Client: Which surface does this minibinder cover on its target, a phosphoesterase from Fusobacteriales?

Target: MKKILVLSDSHSYFDKVLKIFEKEKPDIVIGAGDGIKDIEELSYVYPKAKYYMVKGNCDFFDRSHNEENLFEIDGIKVFLTHGHLYDVKRTLNSIKEIGKKLNVSLIVFGHTHKPYIEKDGNMTLFNPGATKDGRYGIIILEQGNIELFHKQL

Starting binder: SRRYPSAREREQLIAAGFARLSPEELEFVARLSPWAEANGKSAEEVAERLRVQRANYGSEEARRRLR

This is the structural model for those sequences.
Amino acid sequence: MKKILVLSDSHSYFDKVLKIFEKEKPDIVIGAGDGIKDIEELSYVYPKAKYYMVKGNCDFFDRSHNEENLFEIDGIKVFLTHGHLYDVKRTLNSIKEIGKKLNVSLIVFGHTHKPYIEKDGNMTLFNPGATKDGRYGIIILEQGNIELFHKQL
Amino acid sequence: SRRYPSAREREQLIAAGFARLSPEELEFVARLSPWAEANGKSAEEVAERLRVQRANYGSEEARRRLR
Repeated sequence: MKKILVLSDSHSYFDKVLKIFEKEKPDIVIGAGDGIKDIEELSYVYPKAKYYMVKGNCDFFDRSHNEENLFEIDGIKVFLTHGHLYDVKRTLNSIKEIGKKLNVSLIVFGHTHKPYIEKDGNMTLFNPGATKDGRYGIIILEQGNIELFHKQL
Repeated sequence: SRRYPSAREREQLIAAGFARLSPEELEFVARLSPWAEANGKSAEEVAERLRVQRANYGSEEARRRLR
């Protein structure tokens, strides 16, 4: 069993990021942008966890992190993006199209500040909501099964 | 809100090998301070997190970010 903490849009609320991490004690952290400094600094405090992160539209200072990341956890292929490049505030069509072309099981995004989950065939779209508002996601991976939860402080 | 290390905190960080802190390191300490107080962390425990931060600035990724 692997426990994944999903954060997005922390917007410098580092204290909330730390509080959530300490409560949930995850194996893996996914940062979906607009607070990449909060996720980097979290990795300095808790370096034993595994971190995946992307920059968002507000992370334009001195960051060299990618705006997209494609990776695999226990056979689950994940596309991570903030979502601003795919116009997710207006439609999910472009981000779904890219996820299908990449043949991913999970799309993790942010930007809208709204918790969201949608199953589209064998692909799931997941937005944890804004961590600045105390919202976050938990994903439990066990023996090929994926459970996704929206949580709040 | 940011705050800077107190004189006592600064002395303890100097003793732990941090005689000079970059603006980014000072900001990290200030942001970490509420966590340290809430969890009863010593100055040495804070210094250890600064060591992790510095180690990451020594990486190729961290150096690219400093440009």

Consultant: A mostly helical face, where the target's hydrophobic F14, L18, Y44 and V45 lie among the charged E22, K37, D38 and E41. The binder meets it with helices 2 and 3. Every structure and binding outcome here is computed rather than measured. Each variant makes replacements in the binder and is compared with the parent sequence, the best design so far.

Client: V52 and Q53 in helix 3 both rest against target Y44. True or false: V52->R + Q53->F is predicted to bind less tightly than the start.

Consultant: False; predicted binding is far tighter, and this becomes the parent sequence. F53 lies against target Y44 and R52 against V45. The binder shifts, bringing its P34 onto target D15 and costing its W35 a hydrogen bond to target E22. Aromatic packing on the tyrosine may help, though neither replacement is tested alone.

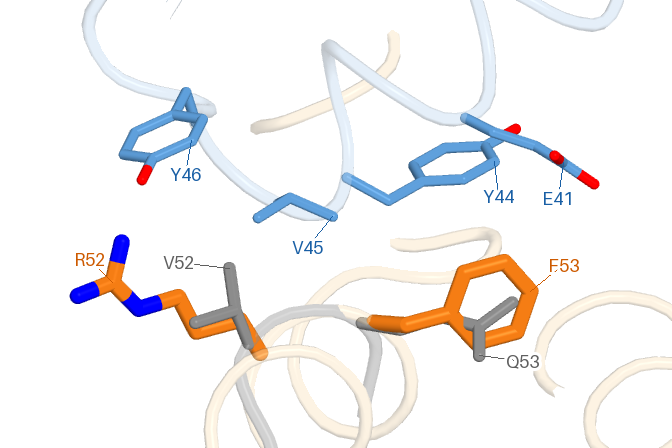
V52->R + Q53->F near target Y44 and V45, with old side chains gray, new ones orange and target residues blue. The close-ups each come from a single predicted structure, whose polar contacts are dashed; only those that persist from model to model count as bonds in the text.

Client: Does Y4->P + E27->A + R52->W + F53->Y enhance binding? Loop residue Y4 has no steady contact, E27 in helix 2 forms a salt bridge with target K37, and R52 and F53 cover target V45 and Y44.

Consultant: No, it greatly reduces predicted binding. No reliable pose emerges, so the new contacts are unknown. The bulkier rings may fit poorly.

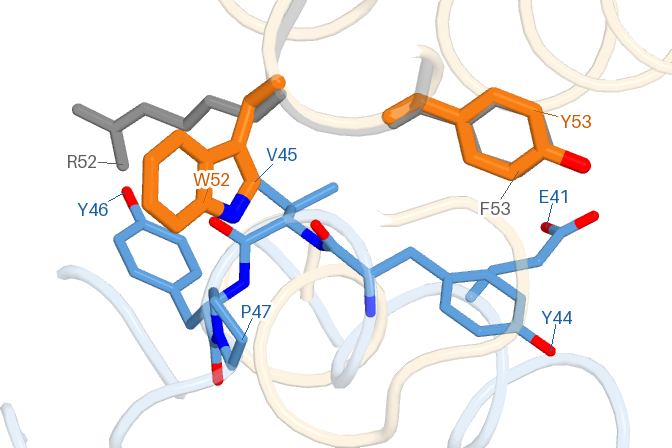
R52->W + F53->Y near target Y44, V45 and Y46.

Client: Quick question: does F53->I + A62->I make it bind better? Both old residues touch target Y44, A62 from helix 4.

Consultant: No, it is predicted to bind far worse. The binder cannot be placed with confidence. Isoleucine may be a poor substitute for a flat ring, or too large for alanine's space.

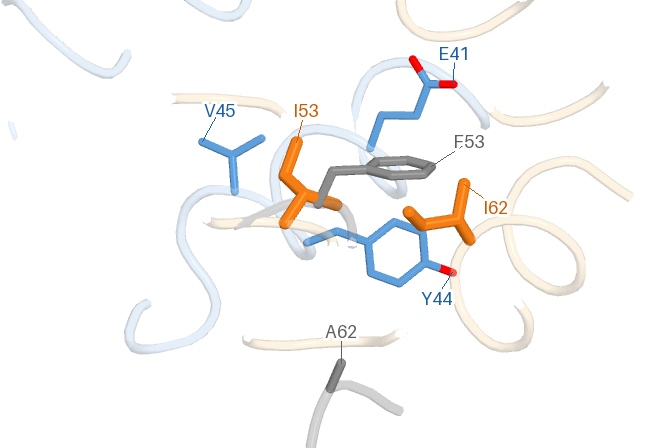
F53->I + A62->I near target E41, Y44 and V45.

Client: R31 in helix 2 forms salt bridges with target D38 and E41. F53 touches target Y44, and N56 in helix 3 hydrogen-bonds to that tyrosine's backbone. True or false: R31->Y + F53->Q + N56->D weakens predicted binding.

Consultant: True, by a wide margin. No dependable pose remains. Removing a positive charge and adding a negative one probably suits this acidic patch badly, and the ring at 53 is lost too.

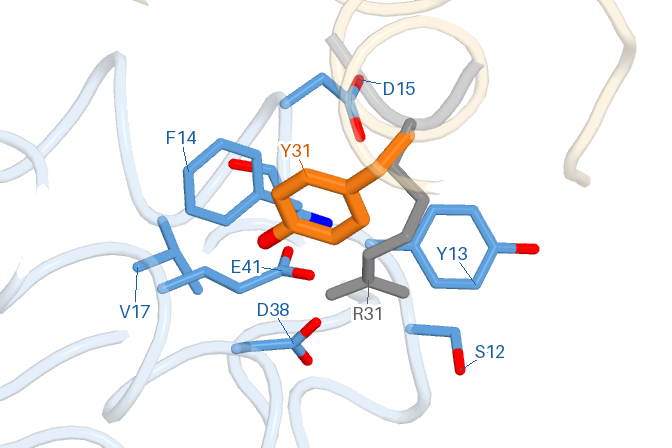
R31->Y near target F14, D38 and E41.

Client: Does R31->D + R52->I + G58->Y + R67->M enhance binding? R31 pairs with those target acids and R52 meets target V45. In the binder's loops, G58 grazes target Y44 and R67 touches target Y52.

Consultant: No, modelled binding falls sharply. The placement is uncertain, but an aspartate facing target D38 and E41 would plausibly be repelled.

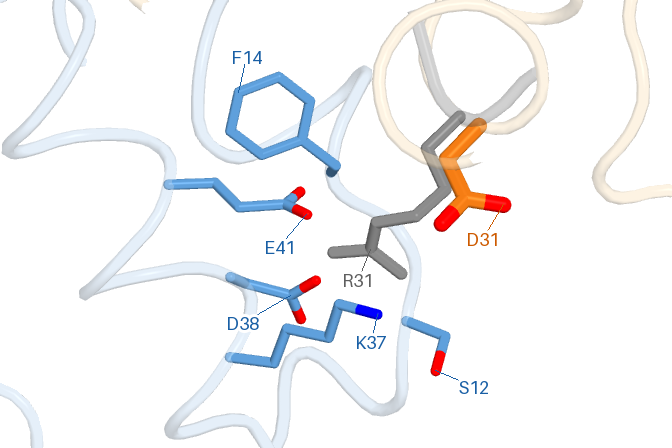
R31->D near target K37, D38 and E41.

Client: Does A38->G + N39->E, in helix 2, make it bind better? A38 has no steady contact, while N39 hydrogen-bonds to target K19.

Consultant: No, it is predicted to bind much worse. Glutamate beside lysine looks attractive, yet no convincing complex forms. Glycine may loosen the helix, or glutamate may miss asparagine's geometry.

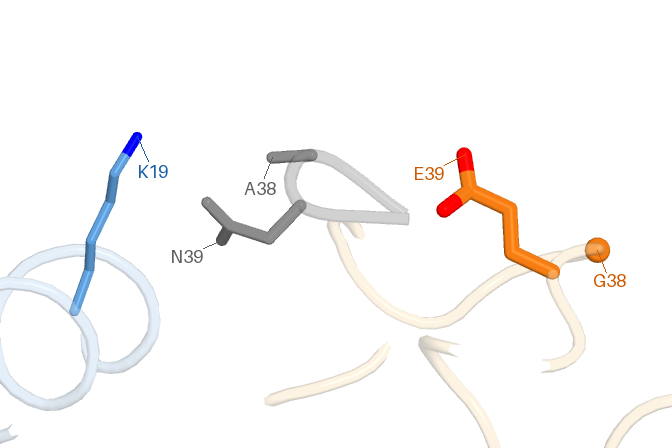
A38->G + N39->E near target K19.

Client: N56 bonds to the target's Y44 backbone. In the binder's tail, L66 touches target M53 and H65, and R67 touches target Y52. True or false: N56->L + L66->T + R67->W lowers predicted affinity.

Consultant: True, greatly. There is no trustworthy pose to inspect. Leucine's side chain cannot make the hydrogen bond, and threonine offers less hydrophobic surface; either could contribute.

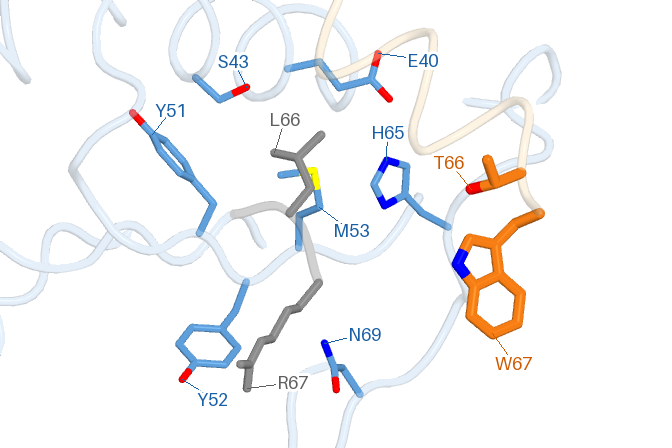
L66->T + R67->W near target Y52, M53 and H65.

Client: Does R52->I + R65->Q enhance binding? R52 touches target V45, and R65 in helix 4 hydrogen-bonds to the backbone of target P47.

Consultant: No, it reduces predicted binding. I52 still touches target V45, but Q65 has no steady partner. The binder shifts, and its W35 and N39 lose interactions with target K19. The shorter glutamine may give up a useful anchor.

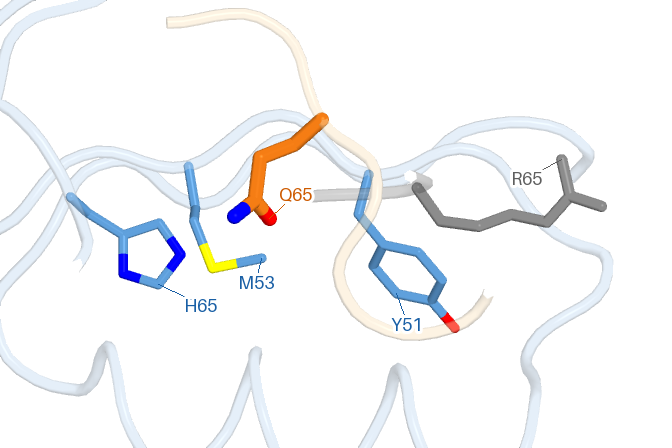
R65->Q with target Y51, M53 and H65.

Client: Does F53->L + L66->P make it bind better? F53 sits against target Y44, and L66 against target M53 and H65.

Consultant: No, computed binding is far worse. No clear pose emerges. Leucine may not reproduce the ring's packing, and proline may constrain the tail.

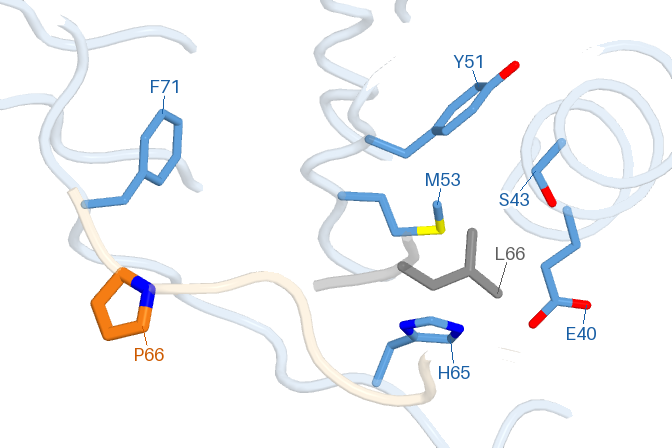
L66->P near target Y51, M53 and H65.

Client: R49 in helix 3 forms a salt bridge with target E22 and, like R52, touches target V45. Loop residue Y57 meets target Y44. True or false: R49->M + R52->W + Y57->F is predicted to bind less tightly.

Consultant: True, far less. The pose is unresolved. Methionine cannot keep the salt bridge, and tryptophan at 52 is again a suspect.

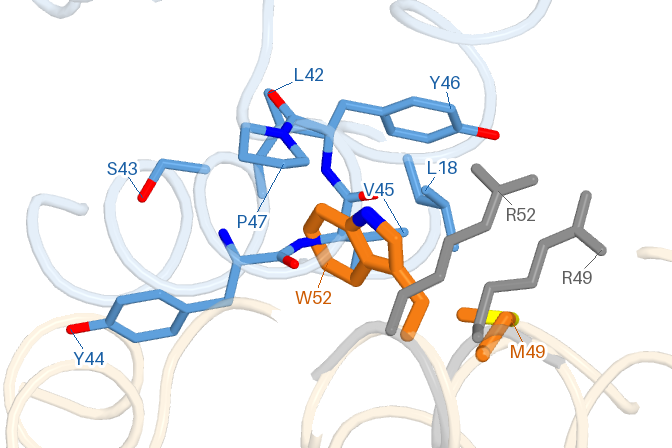
R49->M + R52->W near target L18, Y44 and V45.

Client: Does A16->L + P34->K enhance binding? A16 in helix 1 has no steady contact, and P34 in helix 2 rests on target D15.

Consultant: Yes, it enhances predicted binding, and both replacements join the parent sequence. L16 makes no steady contact and K34 only brushes target D15, so contacts explain little. Removing proline may steady the helix, and lysine may complement the nearby acid.

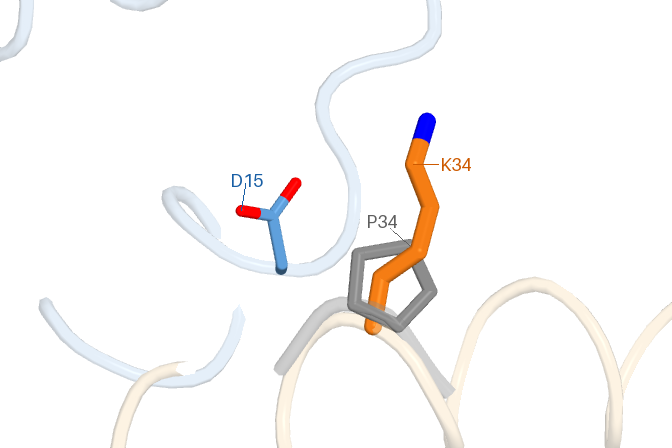
P34->K near target D15.

Client: Does R49->D + R52->Y + F53->S + R65->M make it bind better? The first three meet target E22, V45 and Y44, respectively; R65 now lacks a steady contact.

Consultant: No, it is expected to bind far worse. No reliable placement is found. Aspartate likely repels target E22, while serine would cover little of target Y44.

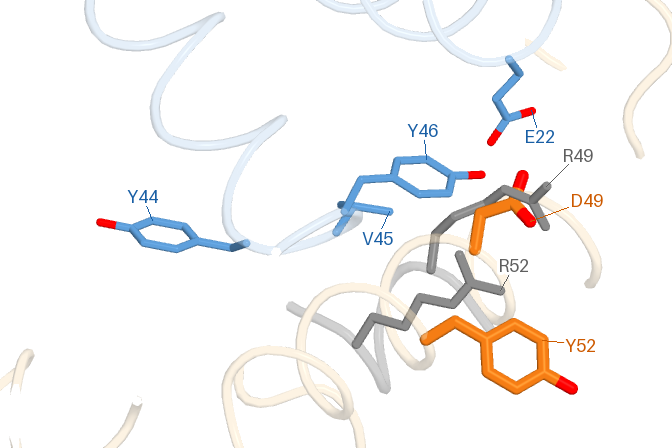
R49->D + R52->Y near target E22, Y44 and V45.

Client: F28 in helix 2 nestles against target F14, E41 and V45, while L66 now just grazes target S43 and Y51. True or false: F28->L + L66->T weakens predicted binding.

Consultant: True, severely. The complex has no settled pose. With L66 so lightly engaged, losing the ring at 28 seems the likelier cause, though it is not isolated.

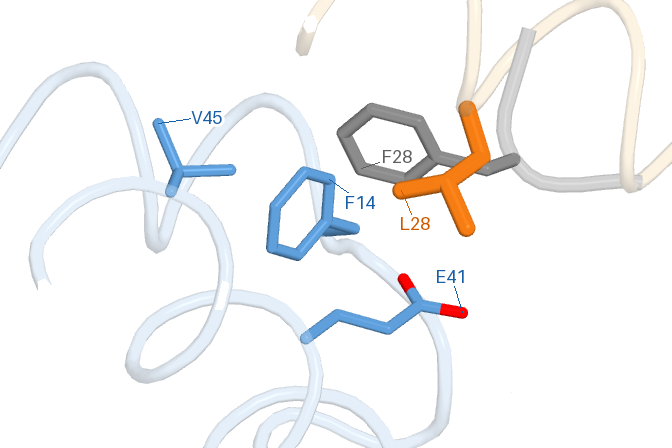
F28->L near target F14, E41 and V45.

Client: Does E9->M + R20->E + V29->A enhance binding? These sit in helix 1, a loop and helix 2, all without steady target contacts.

Consultant: Yes, modelled binding improves, and all three are carried forward. The new residues have no steady contacts either, although binder L66 now reaches target Y44. Any benefit is presumably indirect.

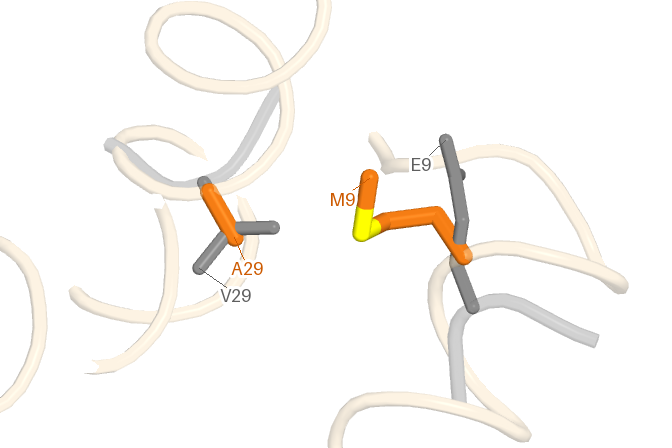
E9->M + V29->A, with no target residue close enough to draw.

Client: Quick question: does P23->E + Y57->M + S59->T + R64->L make it bind better? Y57 touches target Y44. P23 in helix 2, S59 in a loop and R64 in helix 4 have no steady contacts.

Consultant: Yes, predicted binding goes up, making this the parent sequence. M57 keeps the contact with target Y44, and the other three stay off the interface. Binder L66 regains target M53, while binder E27 loses its salt bridge to target K37. These contacts do not clearly explain the gain.

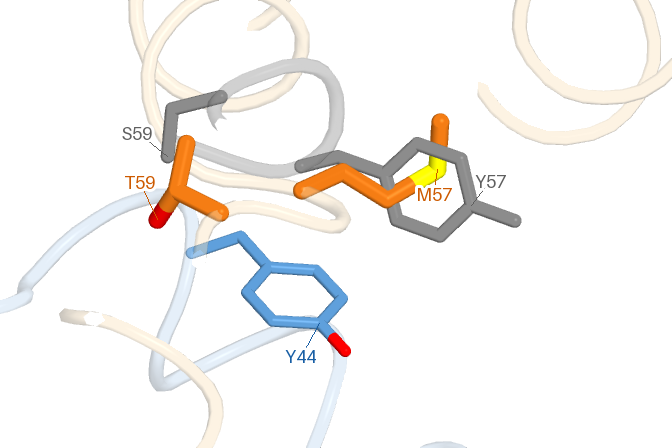
Y57->M + S59->T near target Y44.

Client: K34 now forms a salt bridge with target D15, R52 and F53 cover target V45 and Y44, and T59 has no steady contact. True or false: K34->P + R52->W + F53->Y + T59->S is predicted to bind less tightly.

Consultant: True, far less. Yet W52 adds a contact with target Y46, and Y53 one with target E41. P34 touches target D15 without the salt bridge, and binder N39 loses its hydrogen bond to target K19. The extra packing apparently cannot offset lost polar interactions or a strained helix.

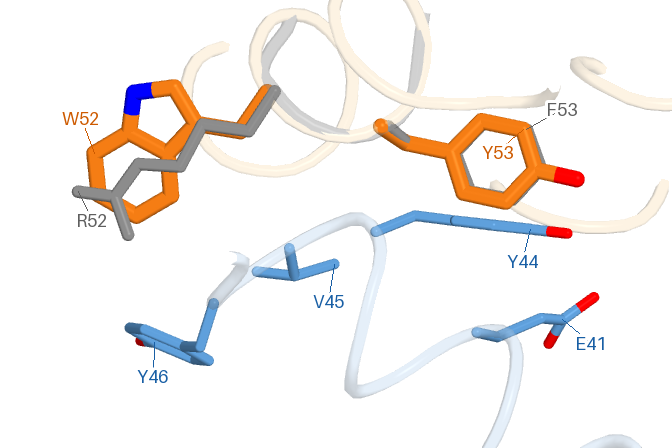
R52->W + F53->Y near target E41, Y44, V45 and Y46.

Client: Does K34->P + R52->W + M57->Y enhance binding? The old residues meet target D15, V45 and Y44, respectively.

Consultant: No, predicted binding drops steeply. No credible pose remains. Proline and tyrosine both occur at these positions in earlier parent sequences, which casts suspicion on tryptophan, though the reversions may also undo earlier gains.

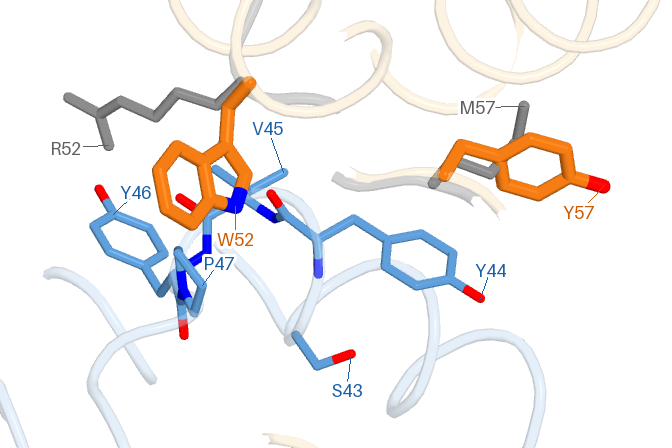
R52->W + M57->Y near target Y44, V45 and Y46.

Client: Which design comes out best overall?

Consultant: The one carrying E9->M + A16->L + R20->E + P23->E + V29->A + P34->K + V52->R + Q53->F + Y57->M + S59->T + R64->L. It is predicted to bind far better than the start, with a confidently modelled interface.

Its sequence: SRRYPSARMREQLIALGFAELSEEELEFAARLSKWAEANGKSAEEVAERLRRFRANMGTEEARLRLR

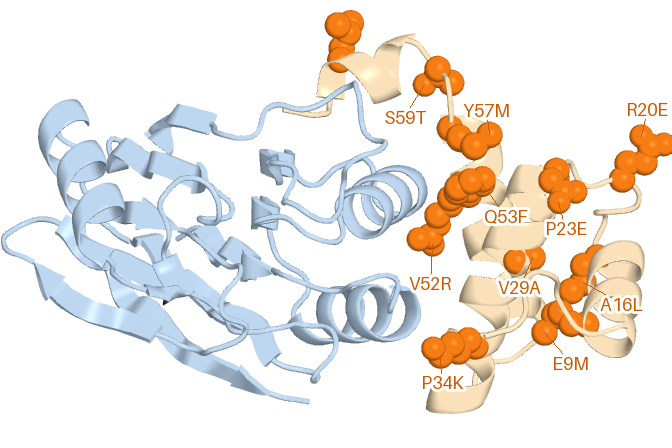
The whole final complex, with the target pale blue, the binder pale orange and side chains that differ from the start as orange spheres.

Client: What does this target want from a binder?

Consultant: The predictions favor a hydrophobic center. Binder F28 covers target F14 and V45, binder W35 lies on target L18, and binder F53, M57 and A62 gather around target Y44. An arginine at binder position 52 meets target V45, and a leucine at 66 reaches target M53.

Around that center, they favor positive side chains, with binder R31, K34 and R49 facing target E41, D15 and E22. Hydrogen bonds run from binder N39 to target K19, and from binder N56 and R65 to the target's backbone at Y44 and P47. Replacements away from the interface can help too.

They disfavor variants with acids at binder positions 31, 39, 49 or 56, large aromatics at 52, or replacements of phenylalanine at 28 or 53. Because every variant combines replacements, these preferences are inferences about the individual positions.